# Mutating a minibinder against a Chloroflexota metallo-beta-lactamase domain-containing protein

Target sequence: MRVTYVRWSMCLIETNGLNVLTDPVFRIFGWRQTPVEYTVDRLPPLDLILVSHRHVDHWDRWAMSHLKRDIPLLVRPRRIAADARRLGFTRVRELAPWEEAEVQGLRVTATPALHFGGEVGFVLHGERTVYFAGDTSFDAGIFAAIAERFAPDVAILPIGGLAFFGRTRHIDPPRAVEALRLLKSQVVIGTHWGCAPNWPPLVEMPGTPQIMAELLAQAGLPTQVRGMRPLDTVEL

Starting binder sequence: SREEKRREARELARRLVEFIREHGIDLSIPLTFSGGNSPAEDAVLFFFAEFPDDEDVAEYLRENLTEEEAEEILNQMRALQQ

A model of the two together, with the target as the first chain:
Amino acid sequence: MRVTYVRWSMCLIETNGLNVLTDPVFRIFGWRQTPVEYTVDRLPPLDLILVSHRHVDHWDRWAMSHLKRDIPLLVRPRRIAADARRLGFTRVRELAPWEEAEVQGLRVTATPALHFGGEVGFVLHGERTVYFAGDTSFDAGIFAAIAERFAPDVAILPIGGLAFFGRTRHIDPPRAVEALRLLKSQVVIGTHWGCAPNWPPLVEMPGTPQIMAELLAQAGLPTQVRGMRPLDTVEL
Amino acid sequence: SREEKRREARELARRLVEFIREHGIDLSIPLTFSGGNSPAEDAVLFFFAEFPDDEDVAEYLRENLTEEEAEEILNQMRALQQ
């Protein structure tokens, strides 16, 4: 199994001989994050697309308009499912929290997420168990339930700590460490970092994979941070 | 609590409006991710893309701006969250 951190919340997960892409984004937020050279034509043939919620940095209509319309989509919320159908996607399914789908033998469970607009995360039950959290806020109950049910080997978590006017809105490295105490995953891949404009006090994003690694070591957690920069690949 | 969340959302909306005015951002022209924005415009666009769809923000904008100003902001936020 292989996971590539591409950019932002877009990861390529290669498992069970299948290529799975999360939250596709190619044009949005590219002004700050390298590589700008990674284009849609560099993707392998895709077998599944997962979309966690409706924000344009997780549902990039430009990106979707350049993808084959027969690729299965597992999405939330209903608005995104409807929008995908308007774009001509023919295999669209909305998953509510704890619902499961199977695509070419790969089981995928949607998880609860603490984020506005009906967000979900996803657990992929392939060669290894992979948890893609989307943009969830910290919730000990959600992470404990995921750990109990699925014990994910890999956790793909937001770590950037996006803050507006000094108020943190997304998980930062300290909160991600707390999540990993509950999830107990072997590997963490940080998402949603390194791309925001530096324009305090309106927008700040102080979290980095380096900070995450330091805090995990200080906490005595064995979890390894991977995806330290765009296009990093982890082999499991 | 619900009341704390409402208070926080309204305060963020207030500070956003102040930021837009302070930097002279003309929202009658929609902001886009295609580039050509100033850094301040990019920050506002990022806020629109990432801010929760929140009735409390919409309520604040309608109470404290003209109808046209509030709709300009809300329409851009909605377009980014479709």

All structures and binding outcomes described here are computational predictions, and none was measured in an assay.

## L16A+F51Y

In the starting design, which served as the first reference, binder Leu16 in helix 1 grazed target Phe165 and Leu202, while loop residue Phe51 brushed target His55, Phe116, Phe164 and Arg169. With L16A+F51Y, predicted recognition of the target was about equal to the reference's, and the pair was set aside. Ala16 stayed marginal and Tyr51 found no steady partner, suggesting that neither original side chain contributed much.

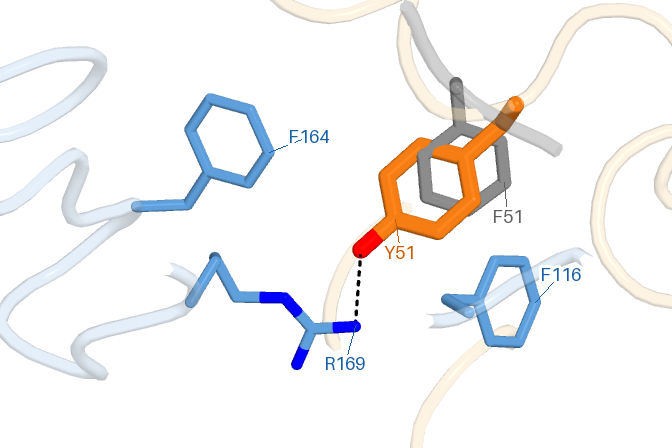
F51Y near target Phe116, Phe164 and Arg169, with the old binder overlaid on the new pose (old side chain gray, new orange, target residues blue). These views use one predicted model apiece and draw its polar contacts as dashes; the description keeps to bonds found in a majority of the models.

## E50H+Y60D

Binder Glu50 in helix 2 packed against target Leu162 and Phe164 and hydrogen-bonded to His192, but lay near the like charges of Asp57 and Asp135. Binder Tyr60 in helix 3 had no steady contact. For binding, E50H+Y60D was predicted to be neutral and was not kept. His50 retained the packing and hydrogen-bonded to target Asp57, while Asp60 made no lasting contact. Relieving the apparent repulsion brought no net gain in this pair.

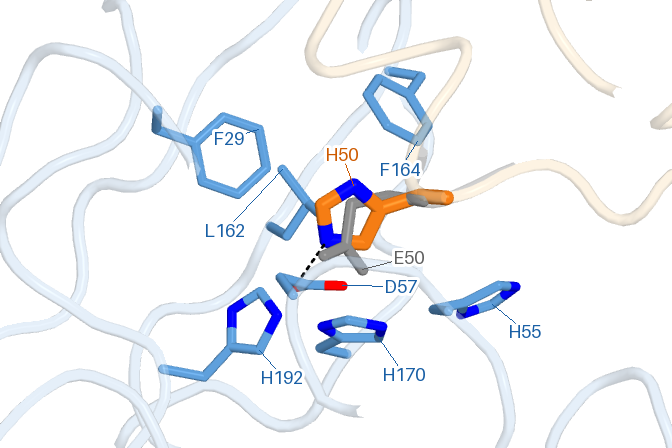
E50H among target Asp57, Leu162, Phe164 and His192.

## F46I

Binder Phe46 in helix 2 lay on a broad hydrophobic patch, including target Trp8, Phe29, Trp31, Leu162, Phe164, Pro197 and Val203. Set against the reference, F46I was indistinguishable in predicted binding and was not adopted. Ile46 reached only Phe29, Pro197 and Val203. New contacts from binder Asp42 to target Arg32 and binder Phe51 to target Phe164 may have compensated.

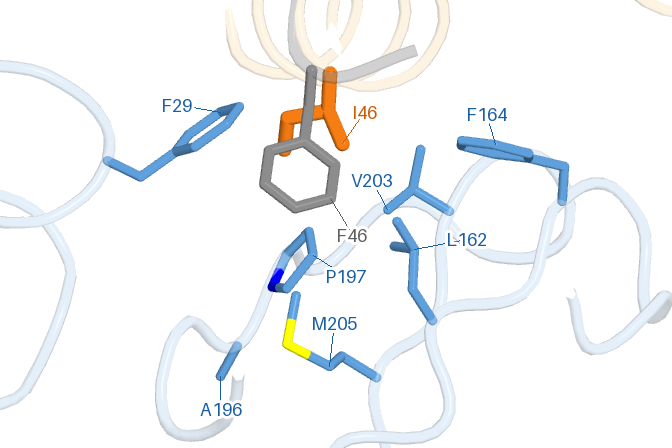
F46I beside target Phe29, Pro197 and Val203.

## D53Y

Binder loop residue Asp53 rested against target Arg54. With D53Y, engagement with the target was expected to be preserved, and the reference stood. Tyr53 had no steady partner, so the original contact was probably of little value.

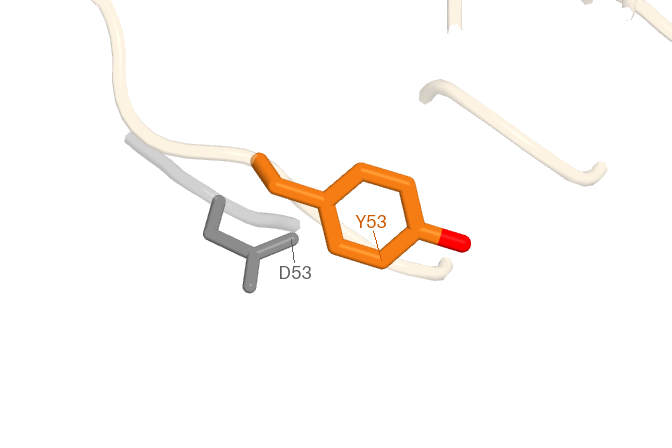
D53Y with the old binder overlaid on the new pose and no target residue close enough to draw.

## F33N+L80N

Binder loop residue Phe33 packed against target Ile28, Phe29, Trp31 and Val56, and Leu80 in helix 4 skimmed Val56. Under F33N+L80N, the modelled interface became neither stronger nor weaker, and the pair was dropped. Asn33 held only target Phe29, and Asn80 remained peripheral. The contacts did not explain why losing so much aromatic packing was tolerated.

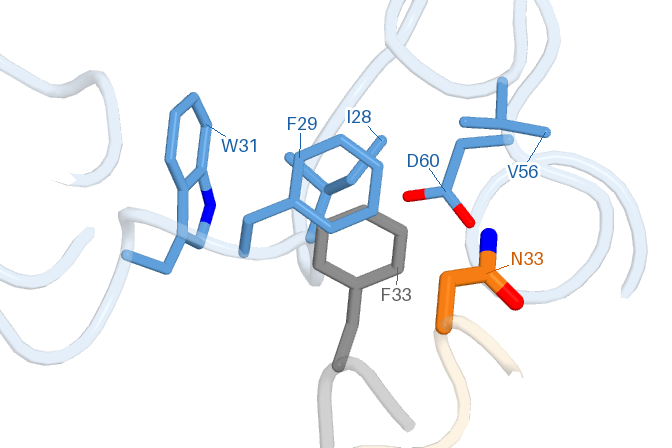
F33N near target Ile28, Phe29, Trp31 and Val56.

## F19N+L80K

Binder Phe19 in helix 1 leaned on target Trp199 and Leu202, while Leu80 only grazed target Val56. For F19N+L80K, predicted binding deteriorated, and the variant was rejected. It could not be placed reliably on the target. Losing the ring at 19 was a plausible cause, since position 80 had tolerated asparagine, but the lysine's charge could also have mattered.

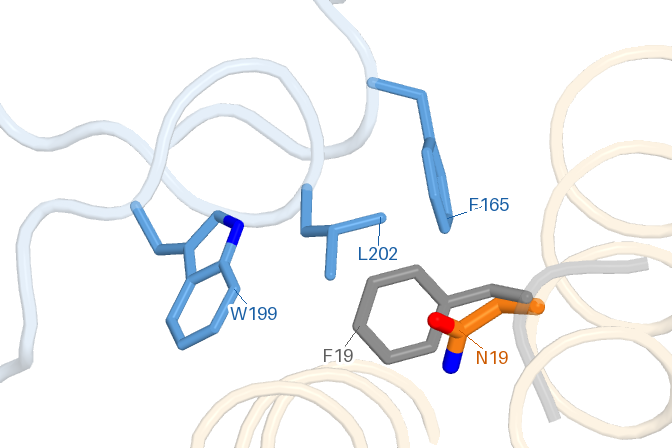
F19N with target Phe165, Trp199 and Leu202.

## P52D

Binder Pro52, in the loop after helix 2, packed against target Phe116. With P52D, predicted recognition was greatly improved, and this variant became the reference. Asp52 formed a salt bridge with target Arg54. Binder Glu50 also left the target's two aspartates, gaining a salt bridge with Arg169 and a hydrogen bond to His170, although binder Glu8 lost its bridge to Arg169. The gain probably came from both the new charge pair and the better setting for Glu50.

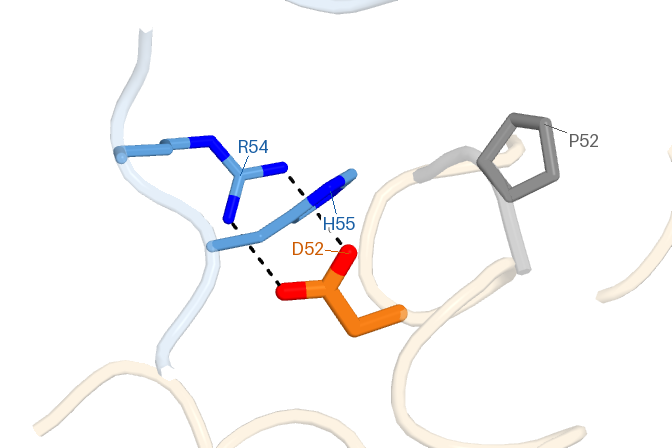
P52D beside target Arg54 and His55, with the old binder overlaid on the new pose.

## A43L+F47L

In helix 2, binder Ala43 sat against target Trp199, Leu202 and Val203, and Phe47 against Phe164 and Leu202. A43L+F47L was predicted to be severely detrimental to binding and was discarded. The binder shifted, and neither leucine held a steady contact. Crowding at 43, loss of the flat ring at 47, or both could have been responsible.

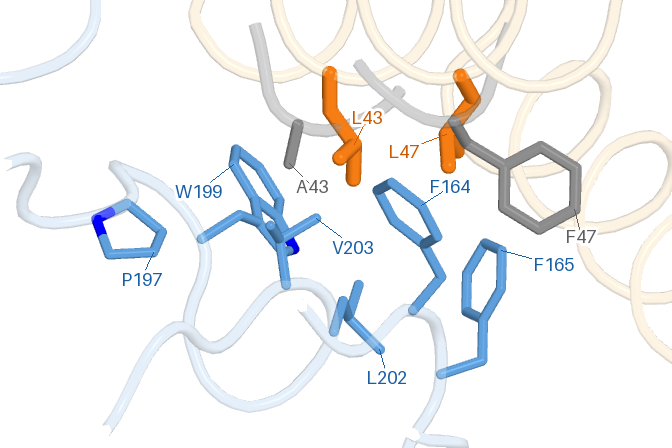
A43L+F47L with target Phe164, Trp199, Leu202 and Val203.

## R15S

Binder Arg15 in helix 1 packed against target Phe165 and hydrogen-bonded to its backbone. Compared with the reference, R15S showed about the same predicted binding and was not retained. Ser15 still touched Phe165 without the hydrogen bond, which therefore seemed dispensable.

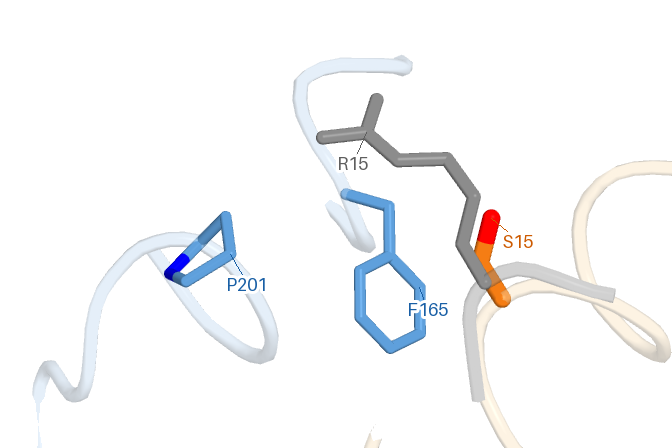
R15S near target Phe165 and Pro201.

## A49P

Binder Ala49, late in helix 2, made only glancing contact with target His55. With A49P, engagement was expected to be heavily impaired, and the mutation was rejected. No dependable binding pose emerged. Proline cannot donate a backbone hydrogen bond, so it probably distorted the helix beside Glu50.

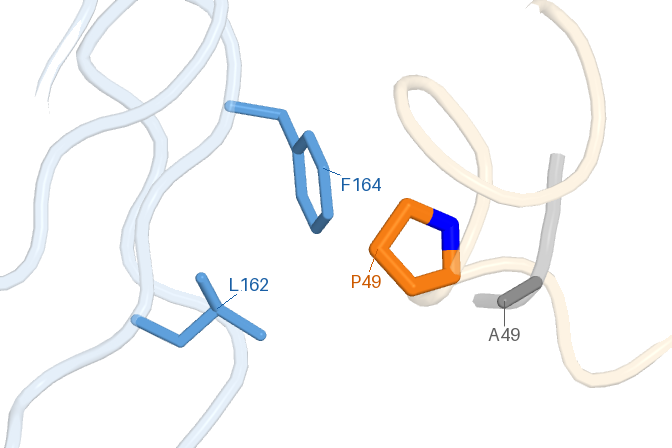
A49P near target Leu162 and Phe164, with the variant overlaid on the earlier design's pose.

## N37T+E50L

Binder loop residue Asn37 had no steady partner, whereas Glu50 packed against target Phe164 and bonded to Arg169 and His170. Under N37T+E50L, the modelled interface became much weaker, and the reference stood. Thr37 made no lasting contact, and Leu50 offered only packing against target Leu162 and Phe164. Losing the polar bonds at 50 was the likelier cause, though the mutations were not tested separately.

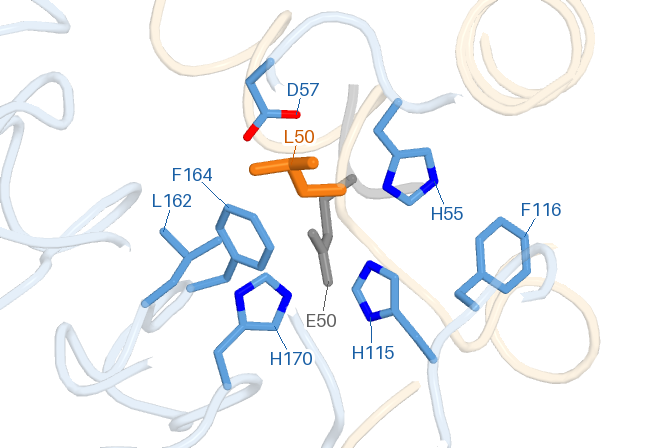
E50L among target Asp57, Leu162, Phe164 and His170.

## D42L

Binder Asp42 in helix 2 formed a salt bridge with target Arg32. For D42L, predicted binding improved, and the variant became the reference. Leu42 packed against target Trp31 and Pro197, while binder Gln81 traded a hydrogen bond to target Arg54 for one to the Val56 backbone. Covering nonpolar surface here was apparently worth more than the charge pair.

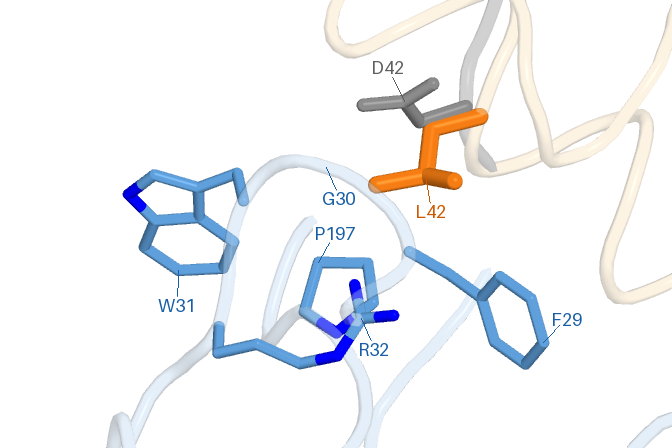
D42L beside target Trp31, Arg32 and Pro197.

## R15Y

In the new reference, binder Arg15 still rested on target Phe165. With R15Y, predicted recognition was poorer, and the mutation was dropped. Tyr15 also packed against Phe165, and binder Glu11 gained a salt bridge with target Arg167, so the contacts did not account for the decline. Since serine had been tolerated, the ring's bulk was a likelier cause than the lost charge.

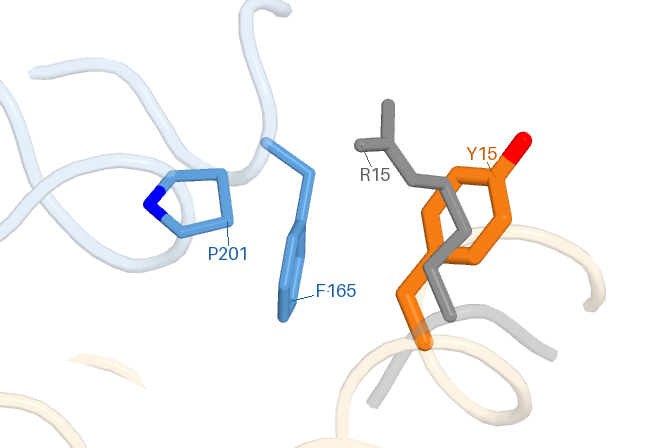
R15Y near target Phe165 and Pro201.

## D52N+L80F

Binder Asp52 was paired with target Arg54, and Leu80 lay just within reach of target Val56. D52N+L80F was predicted to be detrimental and was not kept. Uncharged Asn52 only brushed target Arg54 and His55. Phe80 packed against Val56, but neighboring Gln81 lost its hold on His55 and the Val56 backbone. The result fitted a need for negative charge at 52, although Phe80 may have shared the blame.

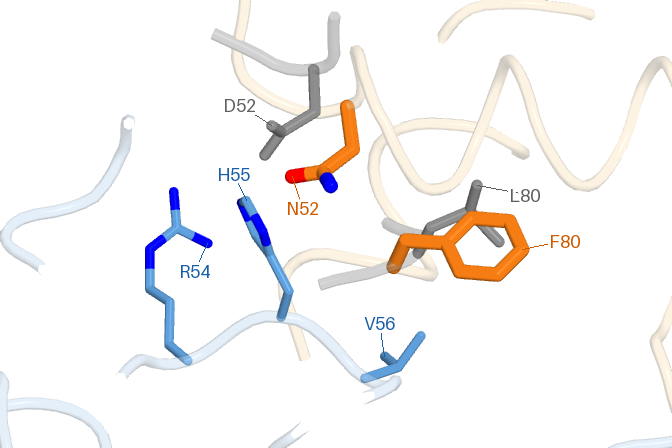
D52N+L80F with target Arg54, His55 and Val56.

## L16N+F33H

Binder Leu16 lightly touched target Phe165 and Leu202, and Phe33 packed against target Phe29 and Val56. Set against the reference, L16N+F33H was far inferior in predicted binding and was discarded. Its placement on the target was uncertain. Both positions had accepted other residues in the starting design, so lost contacts alone were an unconvincing explanation. Polar Asn16 might have disturbed the binder's own packing, but its effect was not isolated.

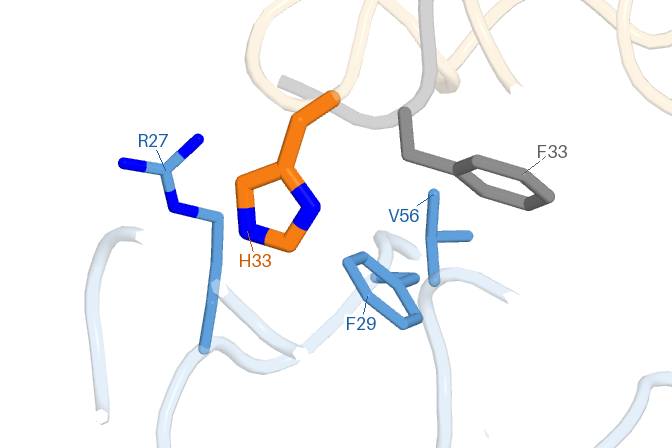
F33H near target Phe29 and Val56, with the variant overlaid on the earlier design's pose.

## F19Y+F46I

Binder Phe19 rested on target Trp199 and Leu202, while Phe46 now contacted target Phe164, Ala196 and Pro197. With F19Y+F46I, engagement was expected to be enhanced, and the pair was adopted. Tyr19 hydrogen-bonded to Trp199 and packed against Phe165 and Leu202. Ile46 kept its predecessor's partners and added target Phe29, Leu162 and Val203. F46I alone had been neutral, but in a different background, so either mutation or both could have supplied the gain.

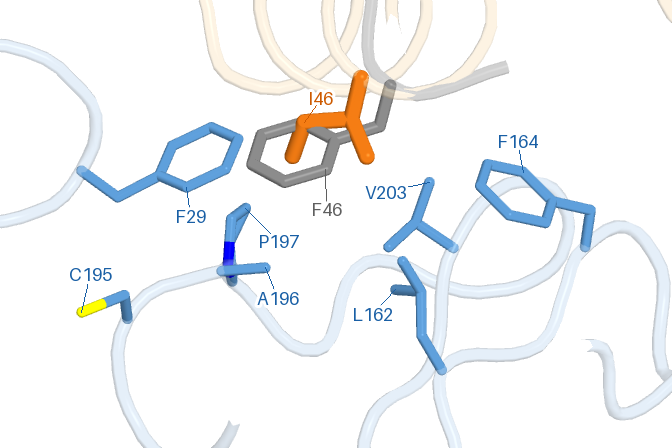
F46I among target Phe29, Leu162, Phe164, Ala196, Pro197 and Val203.

## The final design and the target's preferences

The best design carried F19Y+D42L+F46I+P52D. Its interface was confidently modelled, and its predicted binding was far better than that of the starting design.

Final binder sequence: SREEKRREARELARRLVEYIREHGIDLSIPLTFSGGNSPAELAVLIFFAEFDDDEDVAEYLRENLTEEEAEEILNQMRALQQ

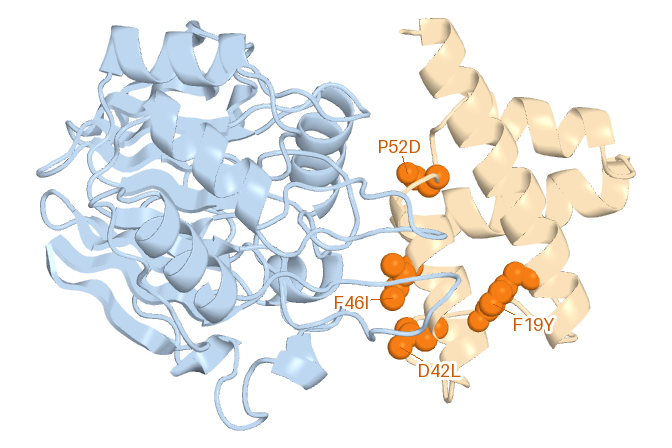
The final complex, with the target pale blue, the binder pale orange and the side chains that differ from the start as orange spheres.

The predictions favored a nonpolar face on binder helix 2 against target Phe29, Leu162, Phe164, Pro197, Leu202 and Val203. That face used leucine at 42, small alanine at 43, isoleucine or phenylalanine at 46, and phenylalanine at 47. Beside it, the better designs kept an aromatic residue at binder position 19, with tyrosine adding a hydrogen bond to target Trp199.

Next to this face, the predictions favored acidic side chains, with binder Asp52 meeting target Arg54 and binder Glu50 meeting target Arg169 and His170. Binder positions 15, 33, 51 and 53 each tolerated a substitution that gave up contacts.

The predictions argued against proline at 49 and tyrosine at 15. They also disfavored A43L+F47L and, on evidence from paired mutations only, leucine at 50 and asparagine at 16, 19 or 52.